Designing a minibinder against a Capnocytophaga outer membrane receptor

Our target is a Capnocytophaga protein annotated as an outer membrane receptor for ferrienterochelin and colicins. The sequence we have may be just one domain of it.

Here is the target: MKTIITFLCLFIIGTVSAQRKPIAALVVLDSIPLVEPQLRELALNVLDPEKIKSIKVFTGAEATDKYGDLAKEGVIVITLKPSKKKAFDKKSEKIYHPLYILDSVPLFDAKLKKVILENIDRHRVKKIEKLETKAAAKYGDAAKNGVINIELKPQKAKKQNLKDKETIFLR

And here is the starting design, a minibinder of 69 residues: SLELDYLIDSEKDVDEYIDDAIRRARKNKGGPTRVRLYVVKRRLVRKILKHLARADYPPGAPFEIIFLD

The two are predicted to dock like this:
Amino acid sequence: MKTIITFLCLFIIGTVSAQRKPIAALVVLDSIPLVEPQLRELALNVLDPEKIKSIKVFTGAEATDKYGDLAKEGVIVITLKPSKKKAFDKKSEKIYHPLYILDSVPLFDAKLKKVILENIDRHRVKKIEKLETKAAAKYGDAAKNGVINIELKPQKAKKQNLKDKETIFLR
Amino acid sequence: SLELDYLIDSEKDVDEYIDDAIRRARKNKGGPTRVRLYVVKRRLVRKILKHLARADYPPGAPFEIIFLD
Repeated sequence: MKTIITFLCLFIIGTVSAQRKPIAALVVLDSIPLVEPQLRELALNVLDPEKIKSIKVFTGAEATDKYGDLAKEGVIVITLKPSKKKAFDKKSEKIYHPLYILDSVPLFDAKLKKVILENIDRHRVKKIEKLETKAAAKYGDAAKNGVINIELKPQKAKKQNLKDKETIFLR
Repeated sequence: SLELDYLIDSEKDVDEYIDDAIRRARKNKGGPTRVRLYVVKRRLVRKILKHLARADYPPGAPFEIIFLD
């Protein structure tokens, strides 16, 4: 946990240095455990409230018996409503061929990518753009079908009066 | 056992009632505590999730969030 997690945090150096601690509880989205902490934060930030069917929290042995040590700080299980009808457009699978970068987080897992993109809160989206070949090249083979970047609006959290300058002190 | 039911109708309710539930669950030595949050405004779910994600839970205190809309 210690070394690997530190290494992952270093990969996000420029963007997360001012953020709060990663979410310690395991998040399970539609039966998919979000092993990486930044995916947990992303999911809680972007899911459409209208798409959520239920939320349950388990702790202690109930959590660890099912999910192991990853759930030692608890588990938040989010169940989504059944998929909306997209049966009218048979081309829907092709929209998932590109690599998607959502709020600076690449979505490499195909199943998780589909679940997140189908249930994203559209009001949180600021811009969707296809990256140019040069900018996409840093993702290597994952970018072979193109890269789509989705930028989110700033958090509406009543923009942080400067009194909450803990982020400037870094805690 | 203890059963706690809360009606969540505002952001203030989110903060106060989740903390209250955790406090009562810590004091309950007579078995598990079950918490149900009945949410009137689904838009509150993002604040609920943020609070739940950082909470320090006692063992044996499952939460369930139930949407009323």

The site combines a target strand, running from K53 to V57, with neighbouring helices and loops. In the starting model, the binder's third strand pairs with that strand, and its second helix lies against target residues such as I23, L44 and P49. All structures and changes in binding here are predicted, and none is measured.

Each variant is made from the working design, the best so far, and compared with it. Edits always refer to the binder.

We begin with V45F, and the modelled interface deteriorates sharply. V45, on the second helix, rests against the target's P49 and I52. With phenylalanine there, no reliable pose emerges. The ring is still hydrophobic, but probably too big for the space.

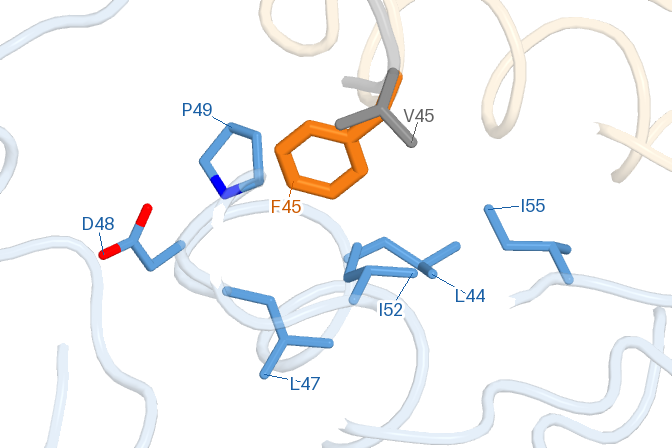
V45F near target L44, P49, I52 and I55, with the old side chain in gray, the new one in orange and target residues in blue. These views use one predicted model apiece and draw its polar contacts as dashes; the text counts only contacts that most of the models share.

With A61L, the modelled interface deteriorates badly. A61 sits in the loop before the third strand and only grazes target T59. The leucine variant finds no dependable pose, which suggests that this loop has little room for a larger side chain.

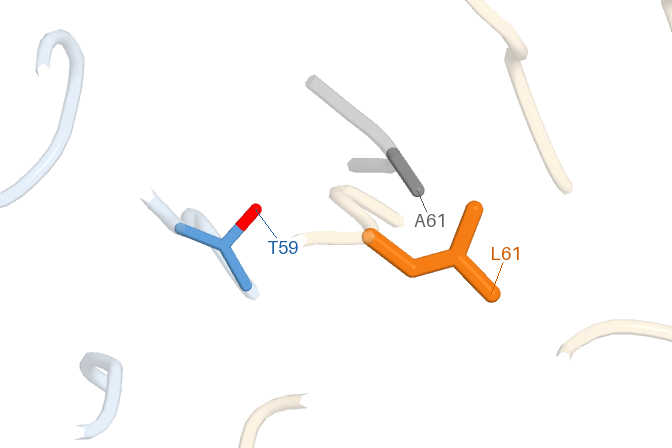
A61L beside target T59, with the variant laid onto the earlier design's pose.

The next variant combines K50R, L52Q and A53V on the second helix, and the modelled interface deteriorates steeply. Before the edits, K50 brushes target Q155, L52 leans on target V57, and A53 on target I23. Afterwards the binder cannot be placed with confidence. Glutamine makes a hydrophobic contact polar and valine adds bulk, but we cannot separate their effects.

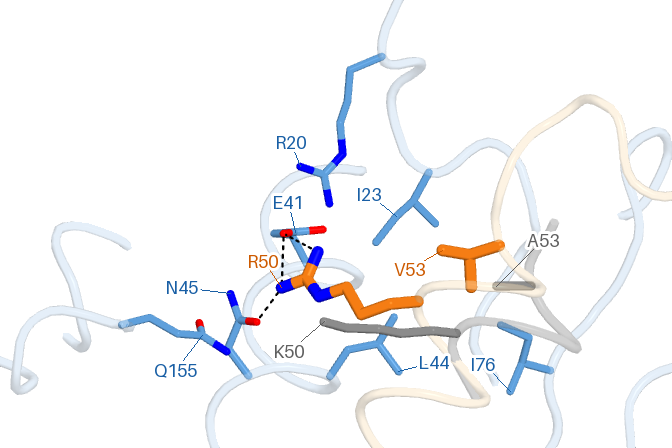
A53V and K50R among target I23, E41, L44, N45 and Q155.

Now take A53G, A61L and I65A together. The modelled interface deteriorates greatly, and the pose becomes uncertain. I65 normally pairs its backbone with target I55 and packs against it, and alanine offers much less surface for that packing. But A61L was already damaging alone, so we learn little about the other two edits.

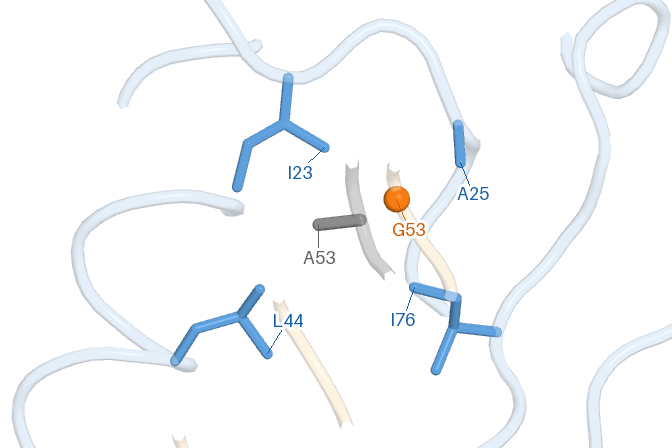
A53G near target I23, A25, L44 and I76, with the variant laid onto the earlier design's pose.

Next is Y17H, and the modelled interface improves. Position 17 is on the first helix, where neither tyrosine nor histidine makes steady contact with the target, so its contacts do not explain the gain. This variant becomes the working design.

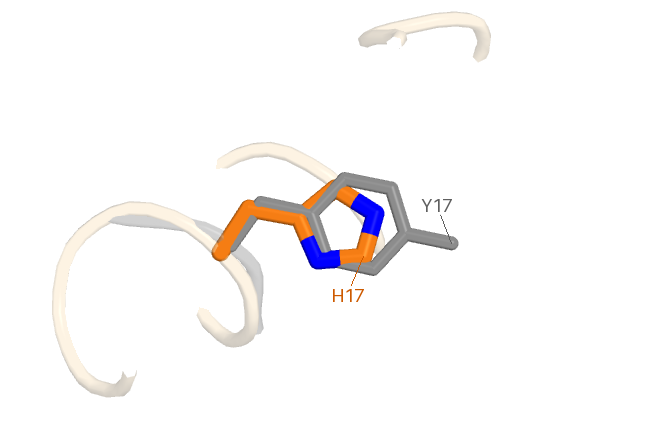
Y17H, with no target residue close enough to be drawn.

With A61I, the modelled interface deteriorates severely. In the working design, the backbone of A61 hydrogen-bonds to target T59, while the isoleucine variant has no convincing pose. As with leucine, a bulky side chain may keep the loop from settling against the target.

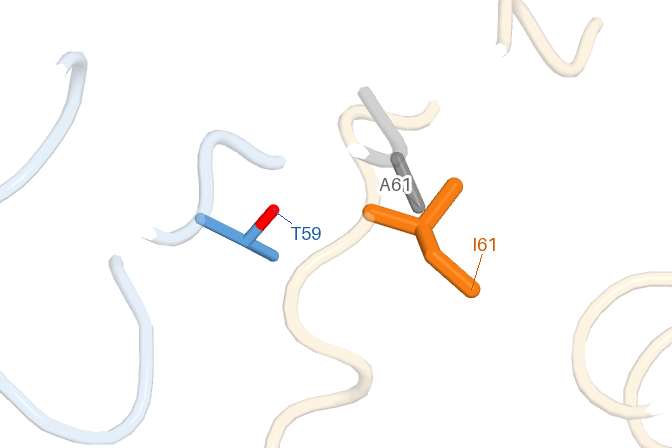
A61I beside target T59, with the variant laid onto the earlier design's pose.

A53E follows, and the modelled interface deteriorates. Glutamate trades alanine's contact with target I23 for packing on A24, a backbone hydrogen bond with A25 and a salt bridge with R40. Meanwhile, binder R54 loses its salt bridge to target E41, and binder D56 comes near the similarly charged target E73. Those costs may outweigh the gains. A new salt bridge has to be judged along with whatever moves around it.

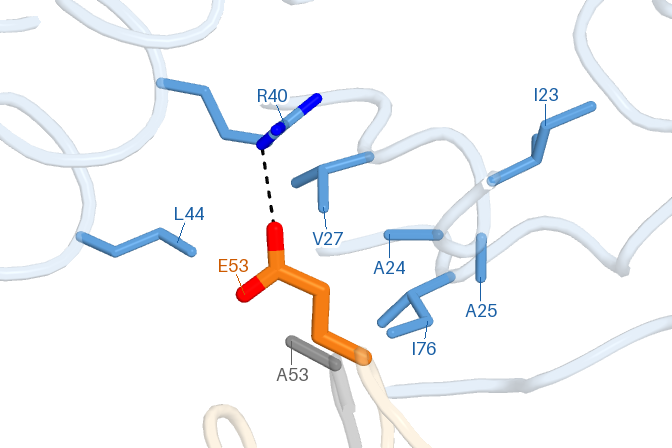
A53E among target I23, A24, A25, R40 and L44.

When K12R, K27E and A53G come together, the modelled interface deteriorates. The first two lie on the first helix, without steady target contact before or after. G53 forms backbone hydrogen bonds with target A24 and A25, and binder K50 gains packing on target I23 and L44. However, binder L49 parts from target I78, binder L52 from V57, and binder R54 from E41. This variant alone cannot tell us which edit is responsible.

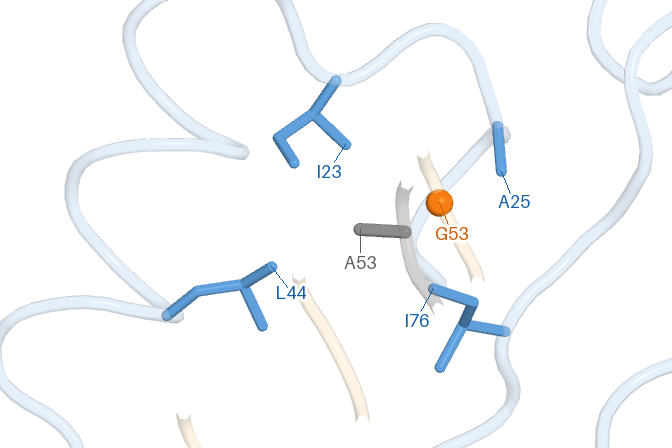
A53G near target I23, A25, L44 and I76.

We return to position 45 with V45Y, and the modelled interface deteriorates sharply. Where valine fitted against target P49 and I52, tyrosine leaves no trustworthy pose. Both aromatic rings have now given the same result, which points to size as the problem.

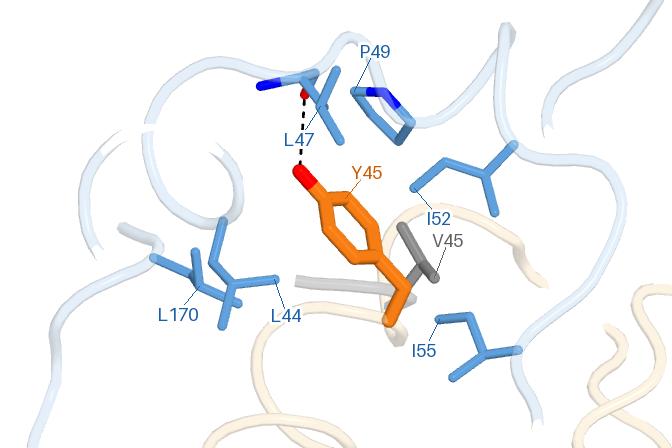
V45Y among target L44, L47, P49, I52 and I55.

With L52D, the modelled interface deteriorates heavily. Leucine covers target V57, whereas the aspartate variant has no settled placement. A short, charged side chain is probably a poor partner for valine, since burying it means giving up water with nothing to balance the charge.

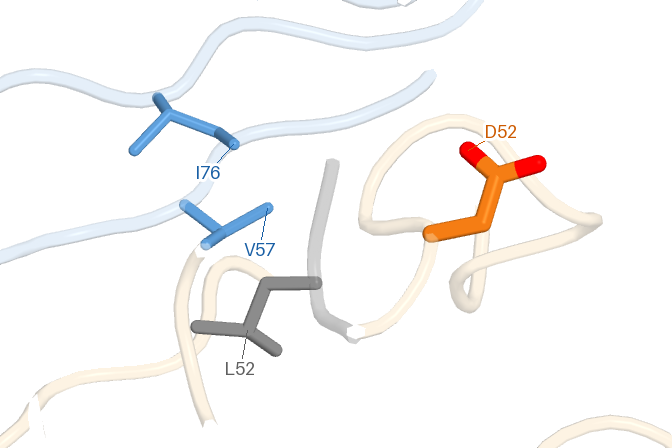
L52D near target V57 and I76, with the variant laid onto the earlier design's pose.

Now come L52F, Y57L and A61L, and the modelled interface deteriorates greatly. F52 still meets target V57. In the following loop, Y57 covered both target V57 and T59, but leucine reaches only T59, and L61 merely grazes the two. The pose shifts, and binder R42, L49 and R54 each lose a contact. The cost cannot be assigned to one edit.

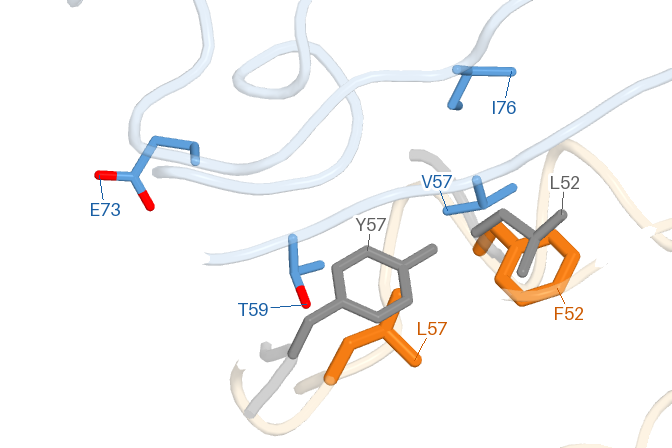
Y57L and L52F near target V57, T59, E73 and I76.

What about L52F alone? The modelled interface deteriorates sharply. Phenylalanine keeps the contact with target V57, but the backbone hydrogen bond from binder A61 to target T59 disappears. Perhaps the ring nudges the loop away. Taken with aspartate, this suggests that position 52 needs leucine's shape as well as its hydrophobicity.

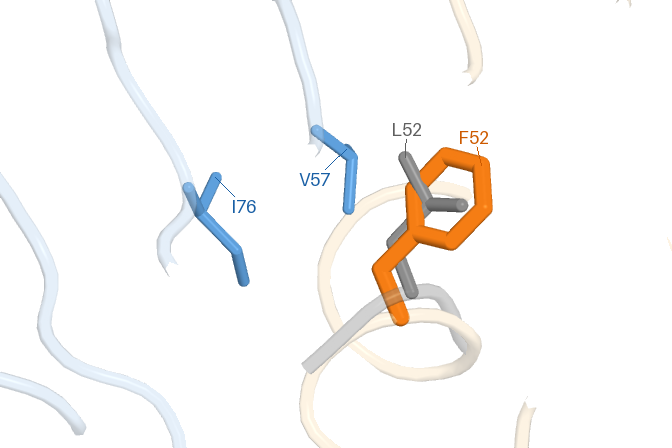
L52F near target V57 and I76.

With R42H, L52N and E64D, the modelled interface deteriorates severely, leaving no reliable pose. R42, on the second helix, hydrogen-bonds to the backbone of target P49 and I52 and forms a salt bridge with E50. Histidine is shorter and mostly uncharged. Asparagine puts a polar group where leucine met target V57, and aspartate shortens the side chain lying along target K56. Any of these could contribute.

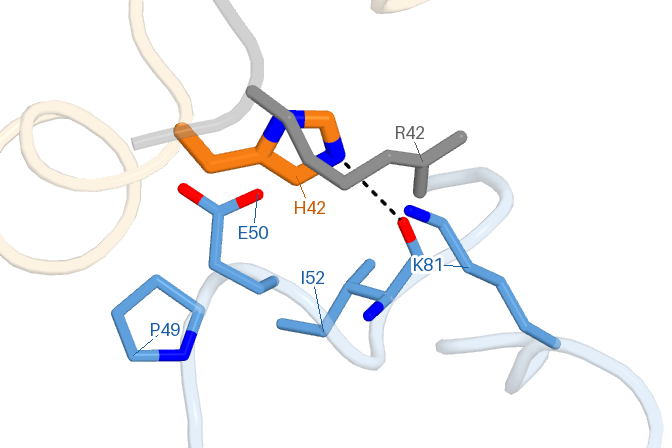
R42H near target P49, E50, I52 and K81.

F63E is an edit to the third strand, and the modelled interface deteriorates steeply. Glutamate preserves the backbone pairing with target V57 but loses the ring's packing against it. The pose shifts, breaking binder R42's bond to target P49, R54's to E41 and G60's to T59. Strand pairing apparently needs hydrophobic support to hold the binder in place.

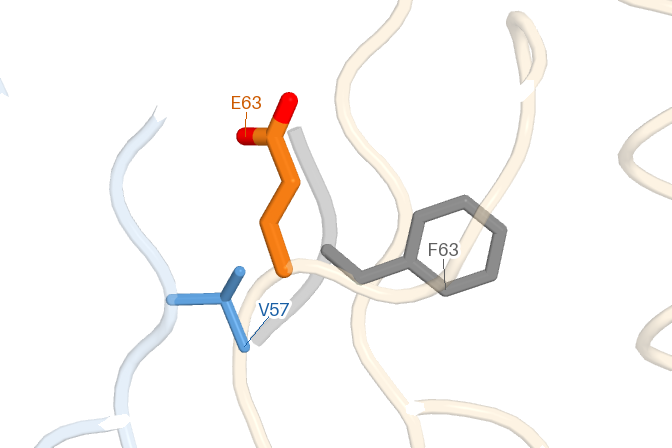
F63E beside target V57, with the old binder laid onto the new pose.

Combine R42I, L52M and A53R, and the modelled interface deteriorates badly, with no credible pose. Isoleucine cannot make R42's side-chain hydrogen bonds or salt bridge. Methionine changes the shape facing target V57, and arginine brings bulk and charge where alanine met target I23. Their separate effects remain unknown.

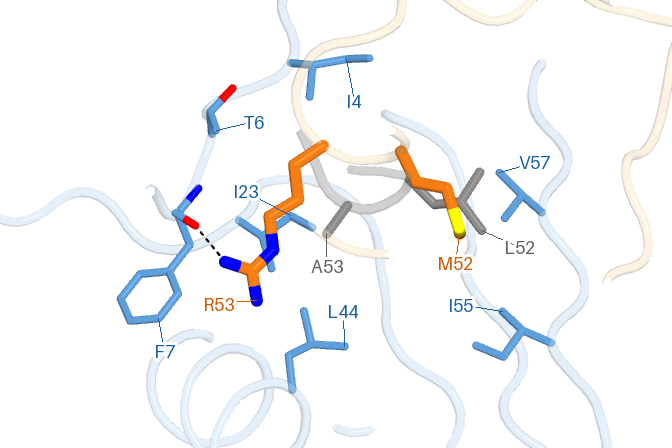
A53R and L52M, with target residues including I23, L44, I55 and V57.

Now we take A53G by itself, and the modelled interface improves greatly. Alanine's packing on target I23 gives way to backbone hydrogen bonds with A24 and A25. Binder K50 gains packing on target L44 and N45, and the backbone of binder R54 bonds to target K21. Removing the methyl group seems to let the helix approach the target loop more closely. Glutamate also reached A25, but it cost R54 its salt bridge, which survives here.

This variant becomes the working design. It differs from the earlier K12R, K27E and A53G variant only by those two first-helix edits, so one or both evidently masked glycine's benefit.

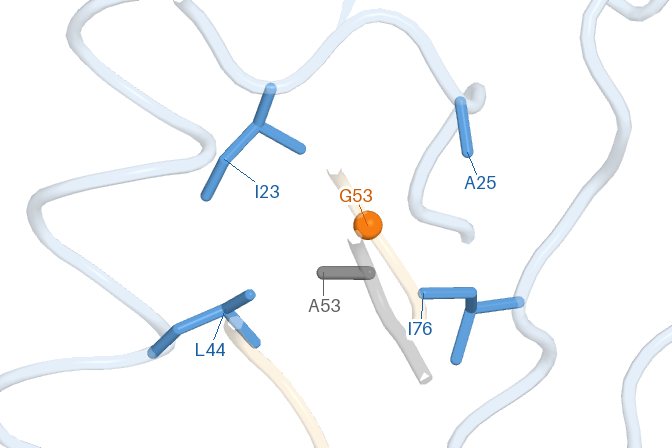
A53G near target I23, A25, L44 and I76.

With K41D, K50L and I65L, the modelled interface improves. Position 41, in a loop, has no steady target contact either way. L50 keeps lysine's packing on target L44, a natural partner for leucine, but gives up its contacts with N45. L65 retains both backbone pairing and packing with target I55. Binder R46 trades a bond to the backbone of target N45 for hydrogen bonds to the N45 and Q155 side chains, while binder R42 loses its salt bridge to target E50 and binder V45 parts from target I52. No single edit can take the credit, and all three are carried forward.

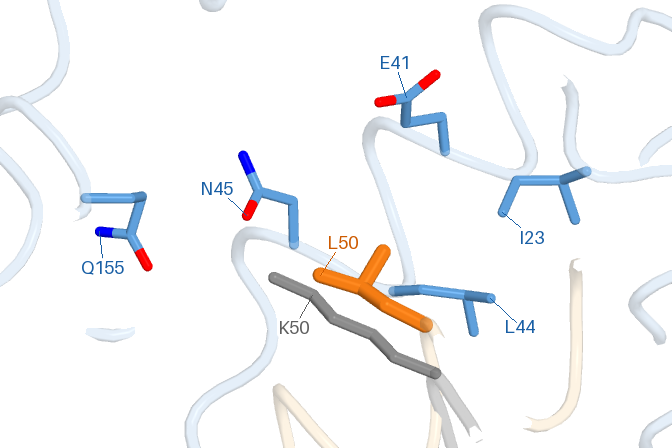
K50L among target I23, E41, L44, N45 and Q155.

That variant is the best overall. It carries Y17H, K41D, K50L, A53G and I65L, and its modelled interface is confidently placed and much improved over the start.

Here is its sequence: SLELDYLIDSEKDVDEHIDDAIRRARKNKGGPTRVRLYVVDRRLVRKILLHLGRADYPPGAPFELIFLD

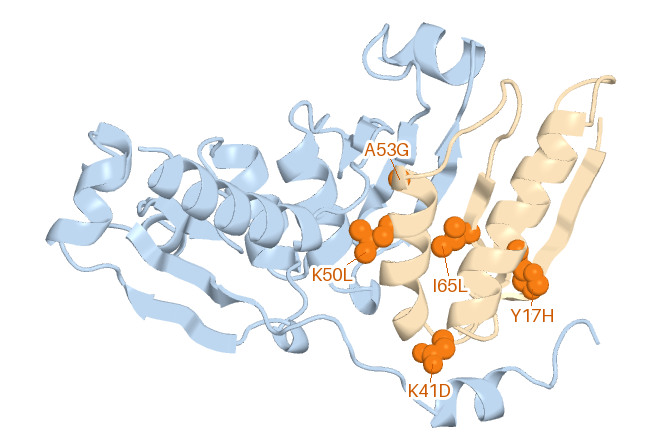
The final complex, with the target in pale blue, the binder in pale orange and side chains that differ from the start as orange spheres.

So what does this target want from a binder? The predictions favor a strand paired with target I55 and V57, backed by phenylalanine at binder position 63 and an aliphatic side chain such as leucine at 65. On the helix, they favor compact valine at 45 against target P49, leucine at 52, and glycine at 53, whose backbone meets target A24 and A25. In the loop, they favor small alanine at 61, beside target T59.

The best model also places binder L49 and L50 against target L44, and binder Y57 over target V57 and T59. Binder arginines supply polar contacts: R42 to the backbone of target P49 and I52, R46 to N45 and Q155, and R54 to K21 and E41. None of these positions was edited alone, so their requirements are less certain.

The predictions argue against aromatic rings at binder positions 45 and 52, bulky side chains at 61, and acidic ones at 52, 53 and 63. They also favor testing edits singly, even far from the interface, because one edit can hide the value of another.